Nanobody designs against a Planctomycetaceae mobile element protein

The target was a mobile element protein from Planctomycetaceae bacterium SH412, possibly a single domain of it: MMIRDTYPSDINEQQWRDIASLIPASQKRGRNRSTSEREVINAINYRWSTGCSWRMLPHDFPTWGTVYTYFRNWQRQGILRDIRDQLISRK

The starting nanobody, numbered sequentially along the chain like the target, was: QVQLQESGGGLVQAGGSLRLSCAASGSIFGILSFGWYRQAPGKLRELVAAIDSDGDIDYADSVKGRFTISRDNAKNTVYLQMNSLKAEDTAVYYCNADIHRGGRVESYWGQGTQVTVSS

Computed backbone of the complex, before any changes:
């Protein structure tokens, strides 16, 4: 099985459903989407939970450069705070 | 507790420059990023510039090439150098810090400093 081991910071299904509703449909572009937005959220939450630098993200997440690009785009769009609030509210 | 104190705002002519400072004090371990945001009357607060703990920098498109964010780690101070100012840059500018604490991230904000650009 090529599934990575879970981290305590991984989001559950309910958290993902709530967060997915915040992501604009325009973020779903390109025919060949190789990057899971859920995995990007997991990587961001790993950084928020551990305080690690972007470049220290474990290699079983999407590459740190990709994660950082999504993070900055969501920050510019003003949705990052809403995403963070969903993670806090779910304990 | 973290306190953020902005300074350097004021009235400036279009085409002019200002340098904003934001001094961080208190329990400042775990800073993940500093940011400058701005809010004009009747508008939402928007990102202007951010610098993270890795030193990676991002700018809003409207300020690229005119504004520069920088950090002095020894003073725990972040700066925003604003050049070629335009009327649309008029806003209250807020300093933000996101800090990792207790397995989660907390956001702190300053009280804001007014920047007014006259034509």
């Amino acid at each position: 099985m090529m599934i990575r081991d879970t981290y305590p910071s991984d989001i559950n299904e309910q958290q993902w459903r709530d967060i997915a509703s915040l992501i604009p449909a325009s973020q779903k572009r390109g025919r060949n989407r190789s990057t899971s937005e859920r995995e990007v959220i997991n990587a961001i939450n790993y950084r928020w939970s551990t305080g690690c630098s972007w470049r220290m993200l474990p290699h079983d997440f999407p590459t740190w450069g990709t994660v950082y690009t999504y993070f900055r785009n969501w920050q510019r769009q003003g949705i990052l705070r809403d995403i963070r609030d969903q993670l806090i509210s779910r304990k | 507790q973290v306190q953020l104190q902005e300074s350097g705002g004021g009235l400036v002519q279009a085409g002019g420059s200002l340098r904003l400072s934001c001094a961080a004090s208190g329990s400042i371990f775990g800073i993940l990023s500093f940011g400058w945001y701005r809010q004009a009357p009747g508008k939402l607060r928007e990102l202007v510039a951010a610098i993270d703990s890795d030193g990676d920098i991002d700018y809003a498109d409207s300020v690229k090439g005119r504004f520069t964010i920088s950090r002095d780690n020894a003073k725990n101070t972040v700066y925003l150098q604003m050049n070629s100012l335009k009327a649309e840059d008029t806003a209250v500018y807020y300093c933000n810090a996101d800090i990792h604490r207790g397995g989660r991230v907390e956001s702190y904000w300053g009280q804001g400093t007014q920047v007014t650009v006259s034509s």

All structures were modelled, and whether a change strengthened, weakened or preserved binding was judged by computation rather than measurement.

The first design changed S to K at position 107, in CDR3. This variant showed far poorer predicted binding than the starting nanobody, which served as the reference. S107 had formed a hydrogen bond with target R84, whereas the lysine variant could not be placed reliably on the target. A positive charge beside target R81 and R84 was probably repelled.

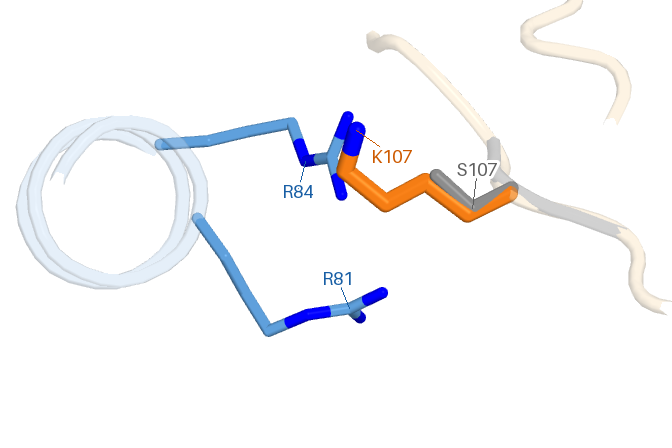
S to K at position 107, laid onto the reference pose near target R81 and R84, with the old side chain gray, the new one orange and target residues blue. Each close-up shows one of several predicted models, with close polar atoms joined by dashes; the text counts only contacts that most of the models share.

Changing D to V at position 52, in CDR2, sharply reduced predicted binding. The aspartate had been hydrogen-bonded to target W54, and without it no dependable binding mode emerged. A valine side chain cannot accept a hydrogen bond, so the loop may have lost a polar anchor.

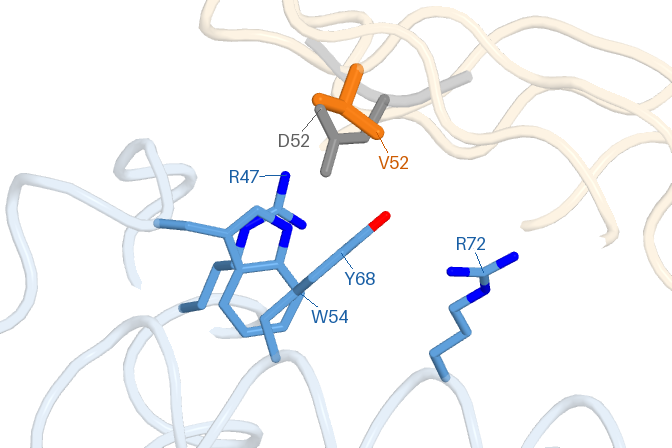
D to V at position 52, with target R47, W54, Y68 and R72.

After a change from G to Y at position 103, in CDR3, the computed affinity was lower. The glycine had only grazed target W48 and S49. The tyrosine rested against target P8 and S49 and hydrogen-bonded to S49 through its backbone, while binder L32 and L47 gained contact with target W48 and R76, respectively. These gains did not explain the decline, though the loop may have needed glycine's flexibility.

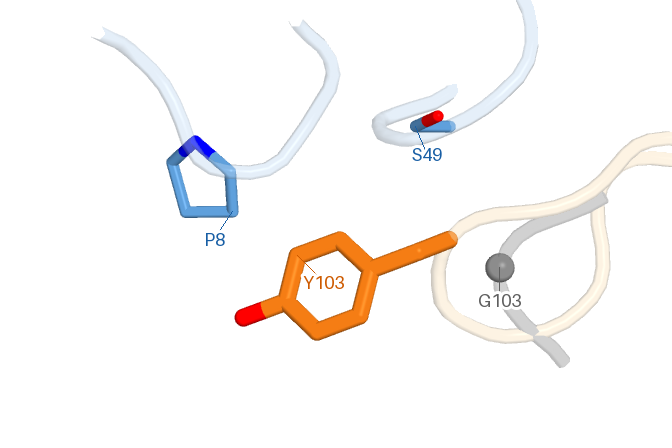
G to Y at position 103, with target P8 and S49.

With D changed to E at position 58, in CDR2, the nanobody was expected to bind much worse. D58 had lain against target R72 and formed a salt bridge with R76, but the glutamate variant found no convincing pose. Since the charge was unchanged, the extra methylene was the likely problem, suggesting little room for a longer side chain.

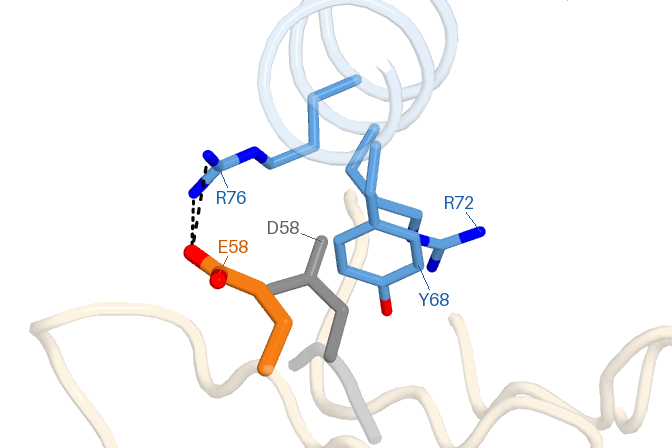
D to E at position 58, with target Y68, R72 and R76.

The variant with R changed to F at position 104, in CDR3, showed poorer predicted binding. Both side chains merely brushed target W48 and I88, and the phenylalanine also skimmed S49. Binder H100 lost its packing against target S49, while G103 gained a backbone hydrogen bond to that residue and L32 reached target W48. The ring found little to cover, but these mixed shifts gave no clear cause for the loss.

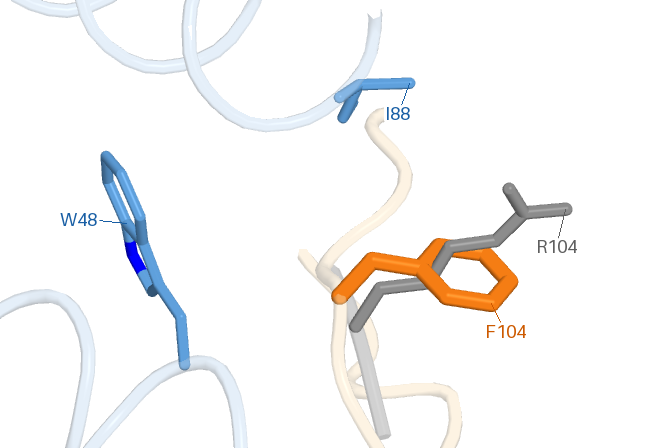
R to F at position 104, with target W48 and I88.

Changing S to N at position 53, in CDR2, left predicted binding essentially as it was. The binder's serine had made only glancing contact with target R47, and the asparagine formed a hydrogen bond to it. That bond may have done little more than replace one to water. The starting nanobody remained the reference.

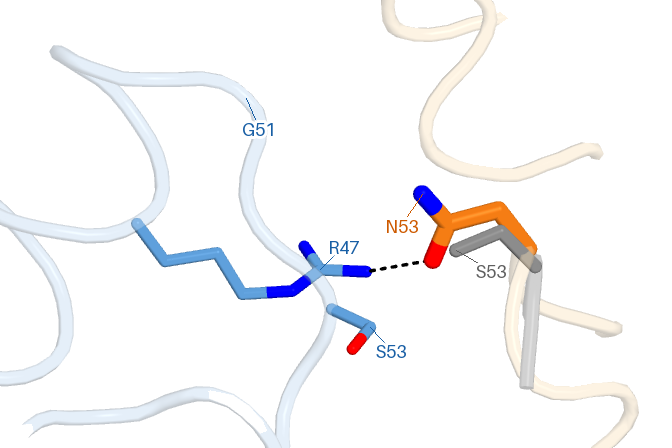
S to N at position 53, with target R47, G51 and S53.

After a change from D to F at position 56, in CDR2, the modelled affinity was higher. The aspartate had formed a salt bridge with target R55 and touched Y68, whereas the phenylalanine settled against target W54, R55, W64 and Y68. Binder D54 switched its salt bridge from target R55 to R47, and binder L32 and L47 picked up contacts with target W48 and R76, respectively. Covering this largely aromatic patch with a hydrophobic side chain was apparently worth more than the lost charge pair. This design became the reference.

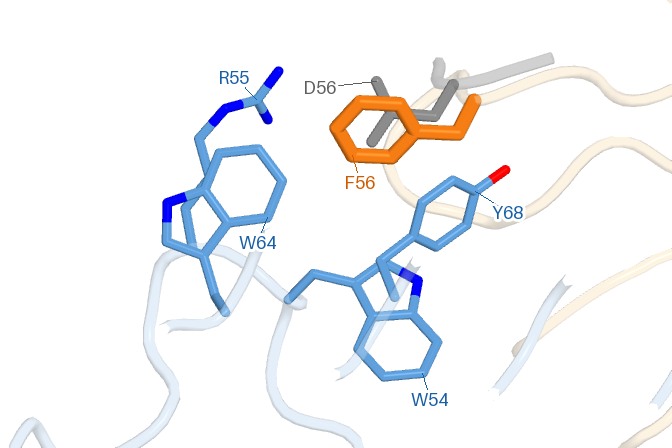
D to F at position 56, with target W54, R55, W64 and Y68.

With D changed to N at position 58, the nanobody was predicted to bind better than the F56 reference. The aspartate's salt bridge with target R76 gave way to hydrogen bonds with Q75, R76 and the backbone of R72, and the asparagine nestled against both arginines. An amide is about the size of a carboxylate but donates hydrogen bonds as well as accepting them, which probably let it engage more of this helix. The new reference carried both F56 and N58.

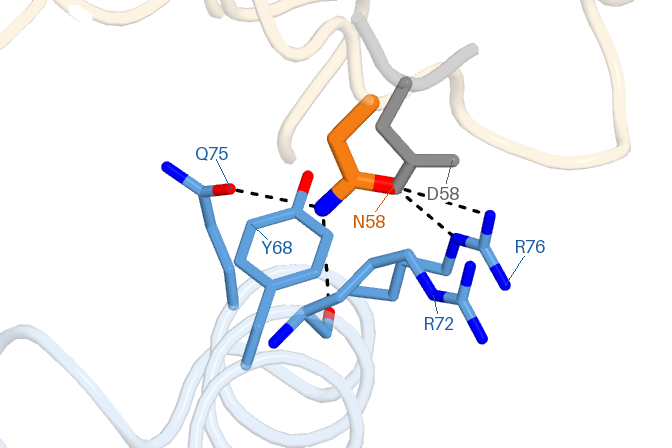
D to N at position 58, with target Y68, R72, Q75 and R76.

The variant with F changed to R at position 56 showed far poorer predicted binding. In the reference, the phenylalanine sat against target W54, W64 and Y68, and with arginine there was no trustworthy model of the complex. The change likely gave up hydrophobic packing while bringing a positive charge close to target R55.

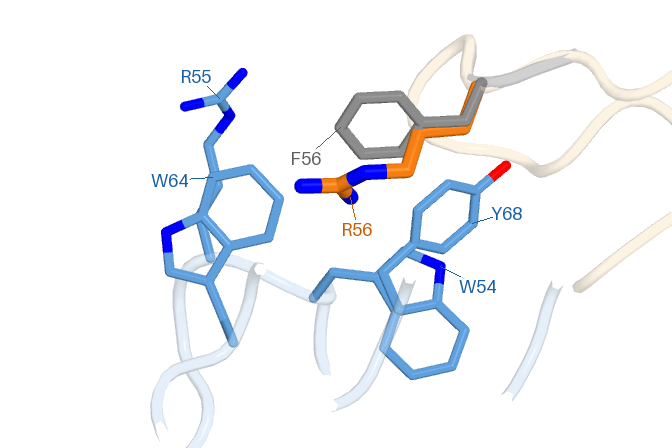
F to R at position 56, laid onto the reference pose near target W54, R55, W64 and Y68.

Changing N to T at position 58 reduced predicted binding. Threonine kept the packing against target R72 and R76 and the hydrogen bond to Q75, but lost the bonds to R76 and the R72 backbone. A salt bridge gained between binder D61 and target R76 did not make up the difference. A single hydroxyl on a shorter, branched side chain seemingly could not reach all of the amide's partners.

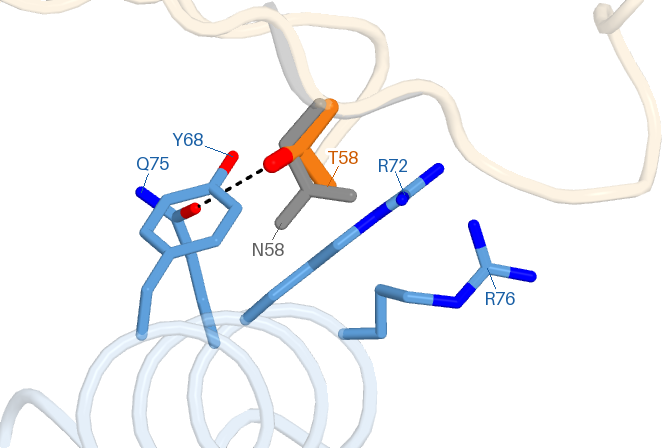
N to T at position 58, with target Y68, R72, Q75 and R76.

After a change from I to V at position 28, in CDR1, the computed affinity was about the same. Neither residue made lasting contact with the target, so trimming a methyl group probably mattered little. Binder H100 gained a hydrogen bond to the backbone of target S49, without evident benefit, and the reference was kept.

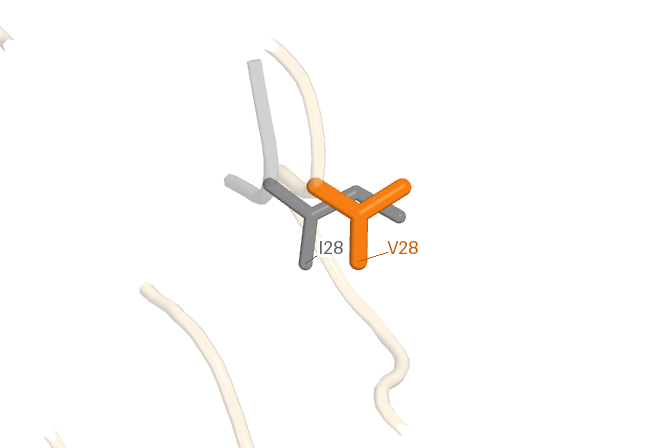
I to V at position 28, with no target residue close enough to be drawn.

With Y changed to F at position 59, in CDR2, the nanobody was expected to bind about as well as the reference. Both residues hydrogen-bonded to target R76 through their backbone, which would explain why the tyrosine hydroxyl was dispensable.

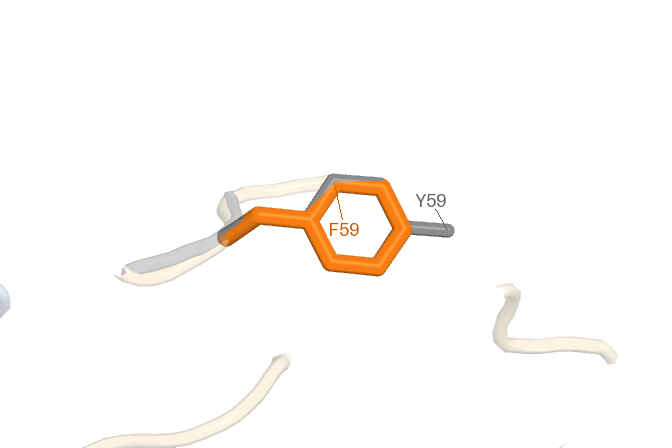
Y to F at position 59, with no target residue close enough to be drawn.

The variant with I changed to L at position 99, in CDR3, showed essentially unchanged predicted binding. Neither residue touched the target consistently, and exchanging these similar hydrophobic side chains presumably left the loop undisturbed.

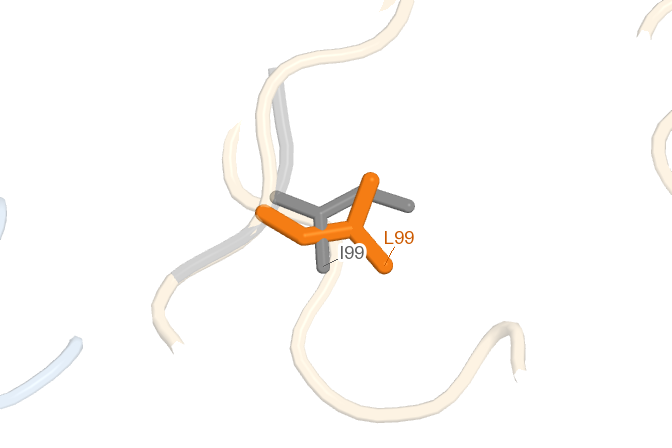
I to L at position 99, with no target residue close enough to be drawn.

Changing F to I at position 56 left predicted binding roughly where it was. Isoleucine still lay against target W64 and Y68 but no longer reached W54. Contacts from binder L32, D54 and G103 to target W48, R47 and S49, respectively, were also lost, while H100 gained its bond to the S49 backbone. The site therefore seemed to need hydrophobic bulk more than an aromatic ring as such. The reference retained F56.

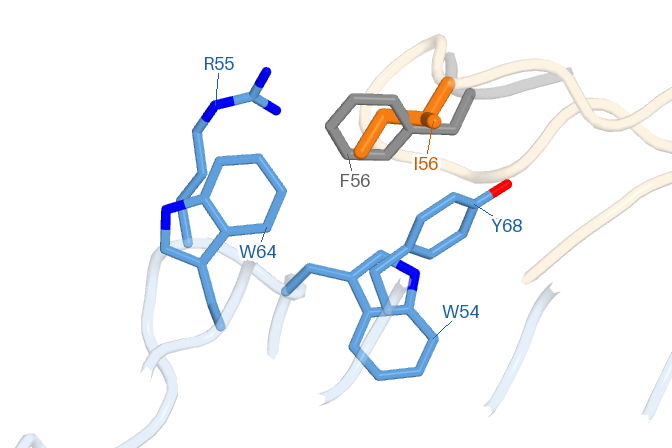
F to I at position 56, with target W54, R55, W64 and Y68.

After a change from S to T at position 107, the modelled affinity was about the same. Threonine preserved the hydrogen bond to target R84, as its hydroxyl would suggest. Elsewhere, binder L32 lost contact with target W48, and H100 replaced G103 as the hydrogen-bond partner of target S49, with no apparent net effect.

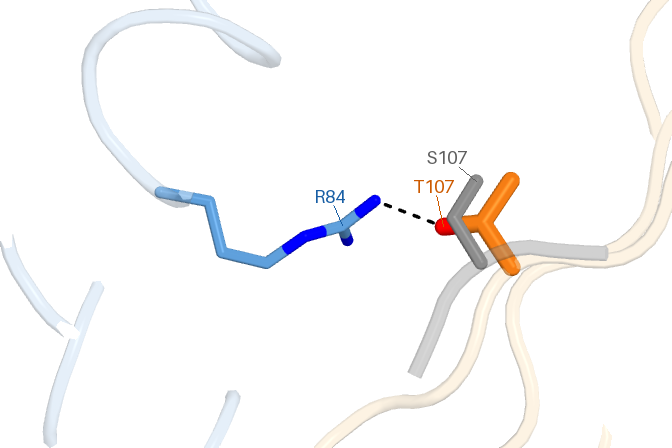
S to T at position 107, with target R84.

With D changed to W at position 54, in CDR2, the nanobody was predicted to bind far worse. The aspartate had formed a salt bridge with target R47, leaned against target S53 and W54, and hydrogen-bonded to the backbone of the latter. The tryptophan variant yielded no credible pose. Its large, neutral ring could not replace the carboxylate and may also have crowded the site.

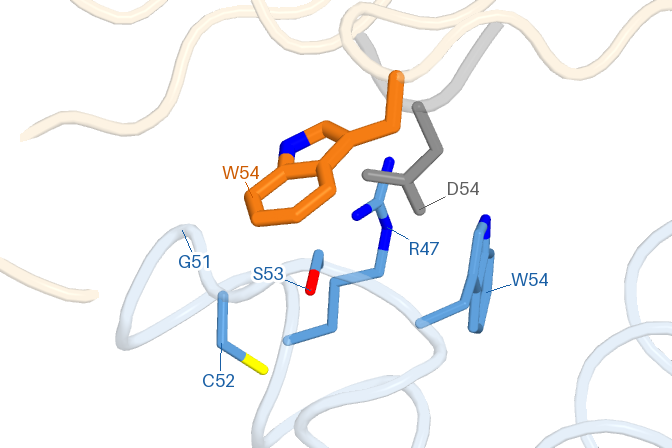
D to W at position 54, laid onto the reference pose near target R47, G51, C52, S53 and W54.

The variant with S changed to W at position 107 showed much the same predicted binding as the reference. Tryptophan traded the hydrogen bond to target R84 for packing against R81 and R84. Binder D98 lost its salt bridge with R84, and H100 again took over from G103 at target S49. These gains and losses may have cancelled. Because such a large residue was tolerated, charge rather than size was the likelier reason for the earlier result with lysine.

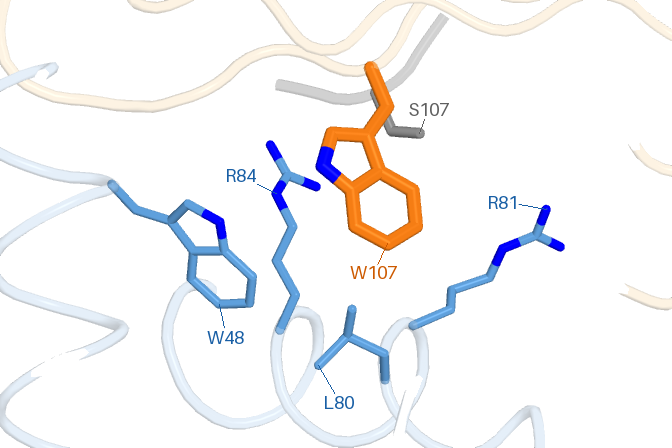
S to W at position 107, with target W48, L80, R81 and R84.

The best design overall combined D to F at position 56 with D to N at position 58. It was predicted to bind far better than the starting nanobody, although confidence in its modelled interface was only moderate. Its sequence was: QVQLQESGGGLVQAGGSLRLSCAASGSIFGILSFGWYRQAPGKLRELVAAIDSDGFINYADSVKGRFTISRDNAKNTVYLQMNSLKAEDTAVYYCNADIHRGGRVESYWGQGTQVTVSS

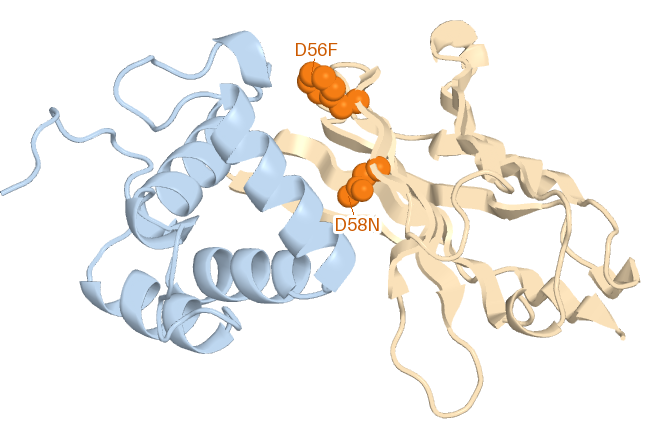
The whole final complex, with the target pale blue, the binder pale orange and the side chains changed from the start as orange spheres.

Taken together, the predictions favored an interface carried largely by the binder's CDR2. They favored aspartates at positions 52 and 54, facing target R47 and W54, and a hydrophobic residue, F or I, at position 56 against target W64 and Y68. At position 58 they preferred asparagine, compact and able to bond with target R72, Q75 and R76. In CDR3, D98, V105 and S107 met target R84 in the final model, and position 107 accepted S, T or W. Conservative changes at positions 28, 53, 59 and 99 made little difference.

The predictions argued against positive charges at positions 56 and 107, both close to target arginines, and against V at 52, W at 54, E or T at 58, Y at 103 and F at 104. Although the target surface was rich in arginine, acidic residues were not always preferred, since both gains came from replacing a salt-bridging aspartate with a neutral residue that appeared to fit its surroundings better.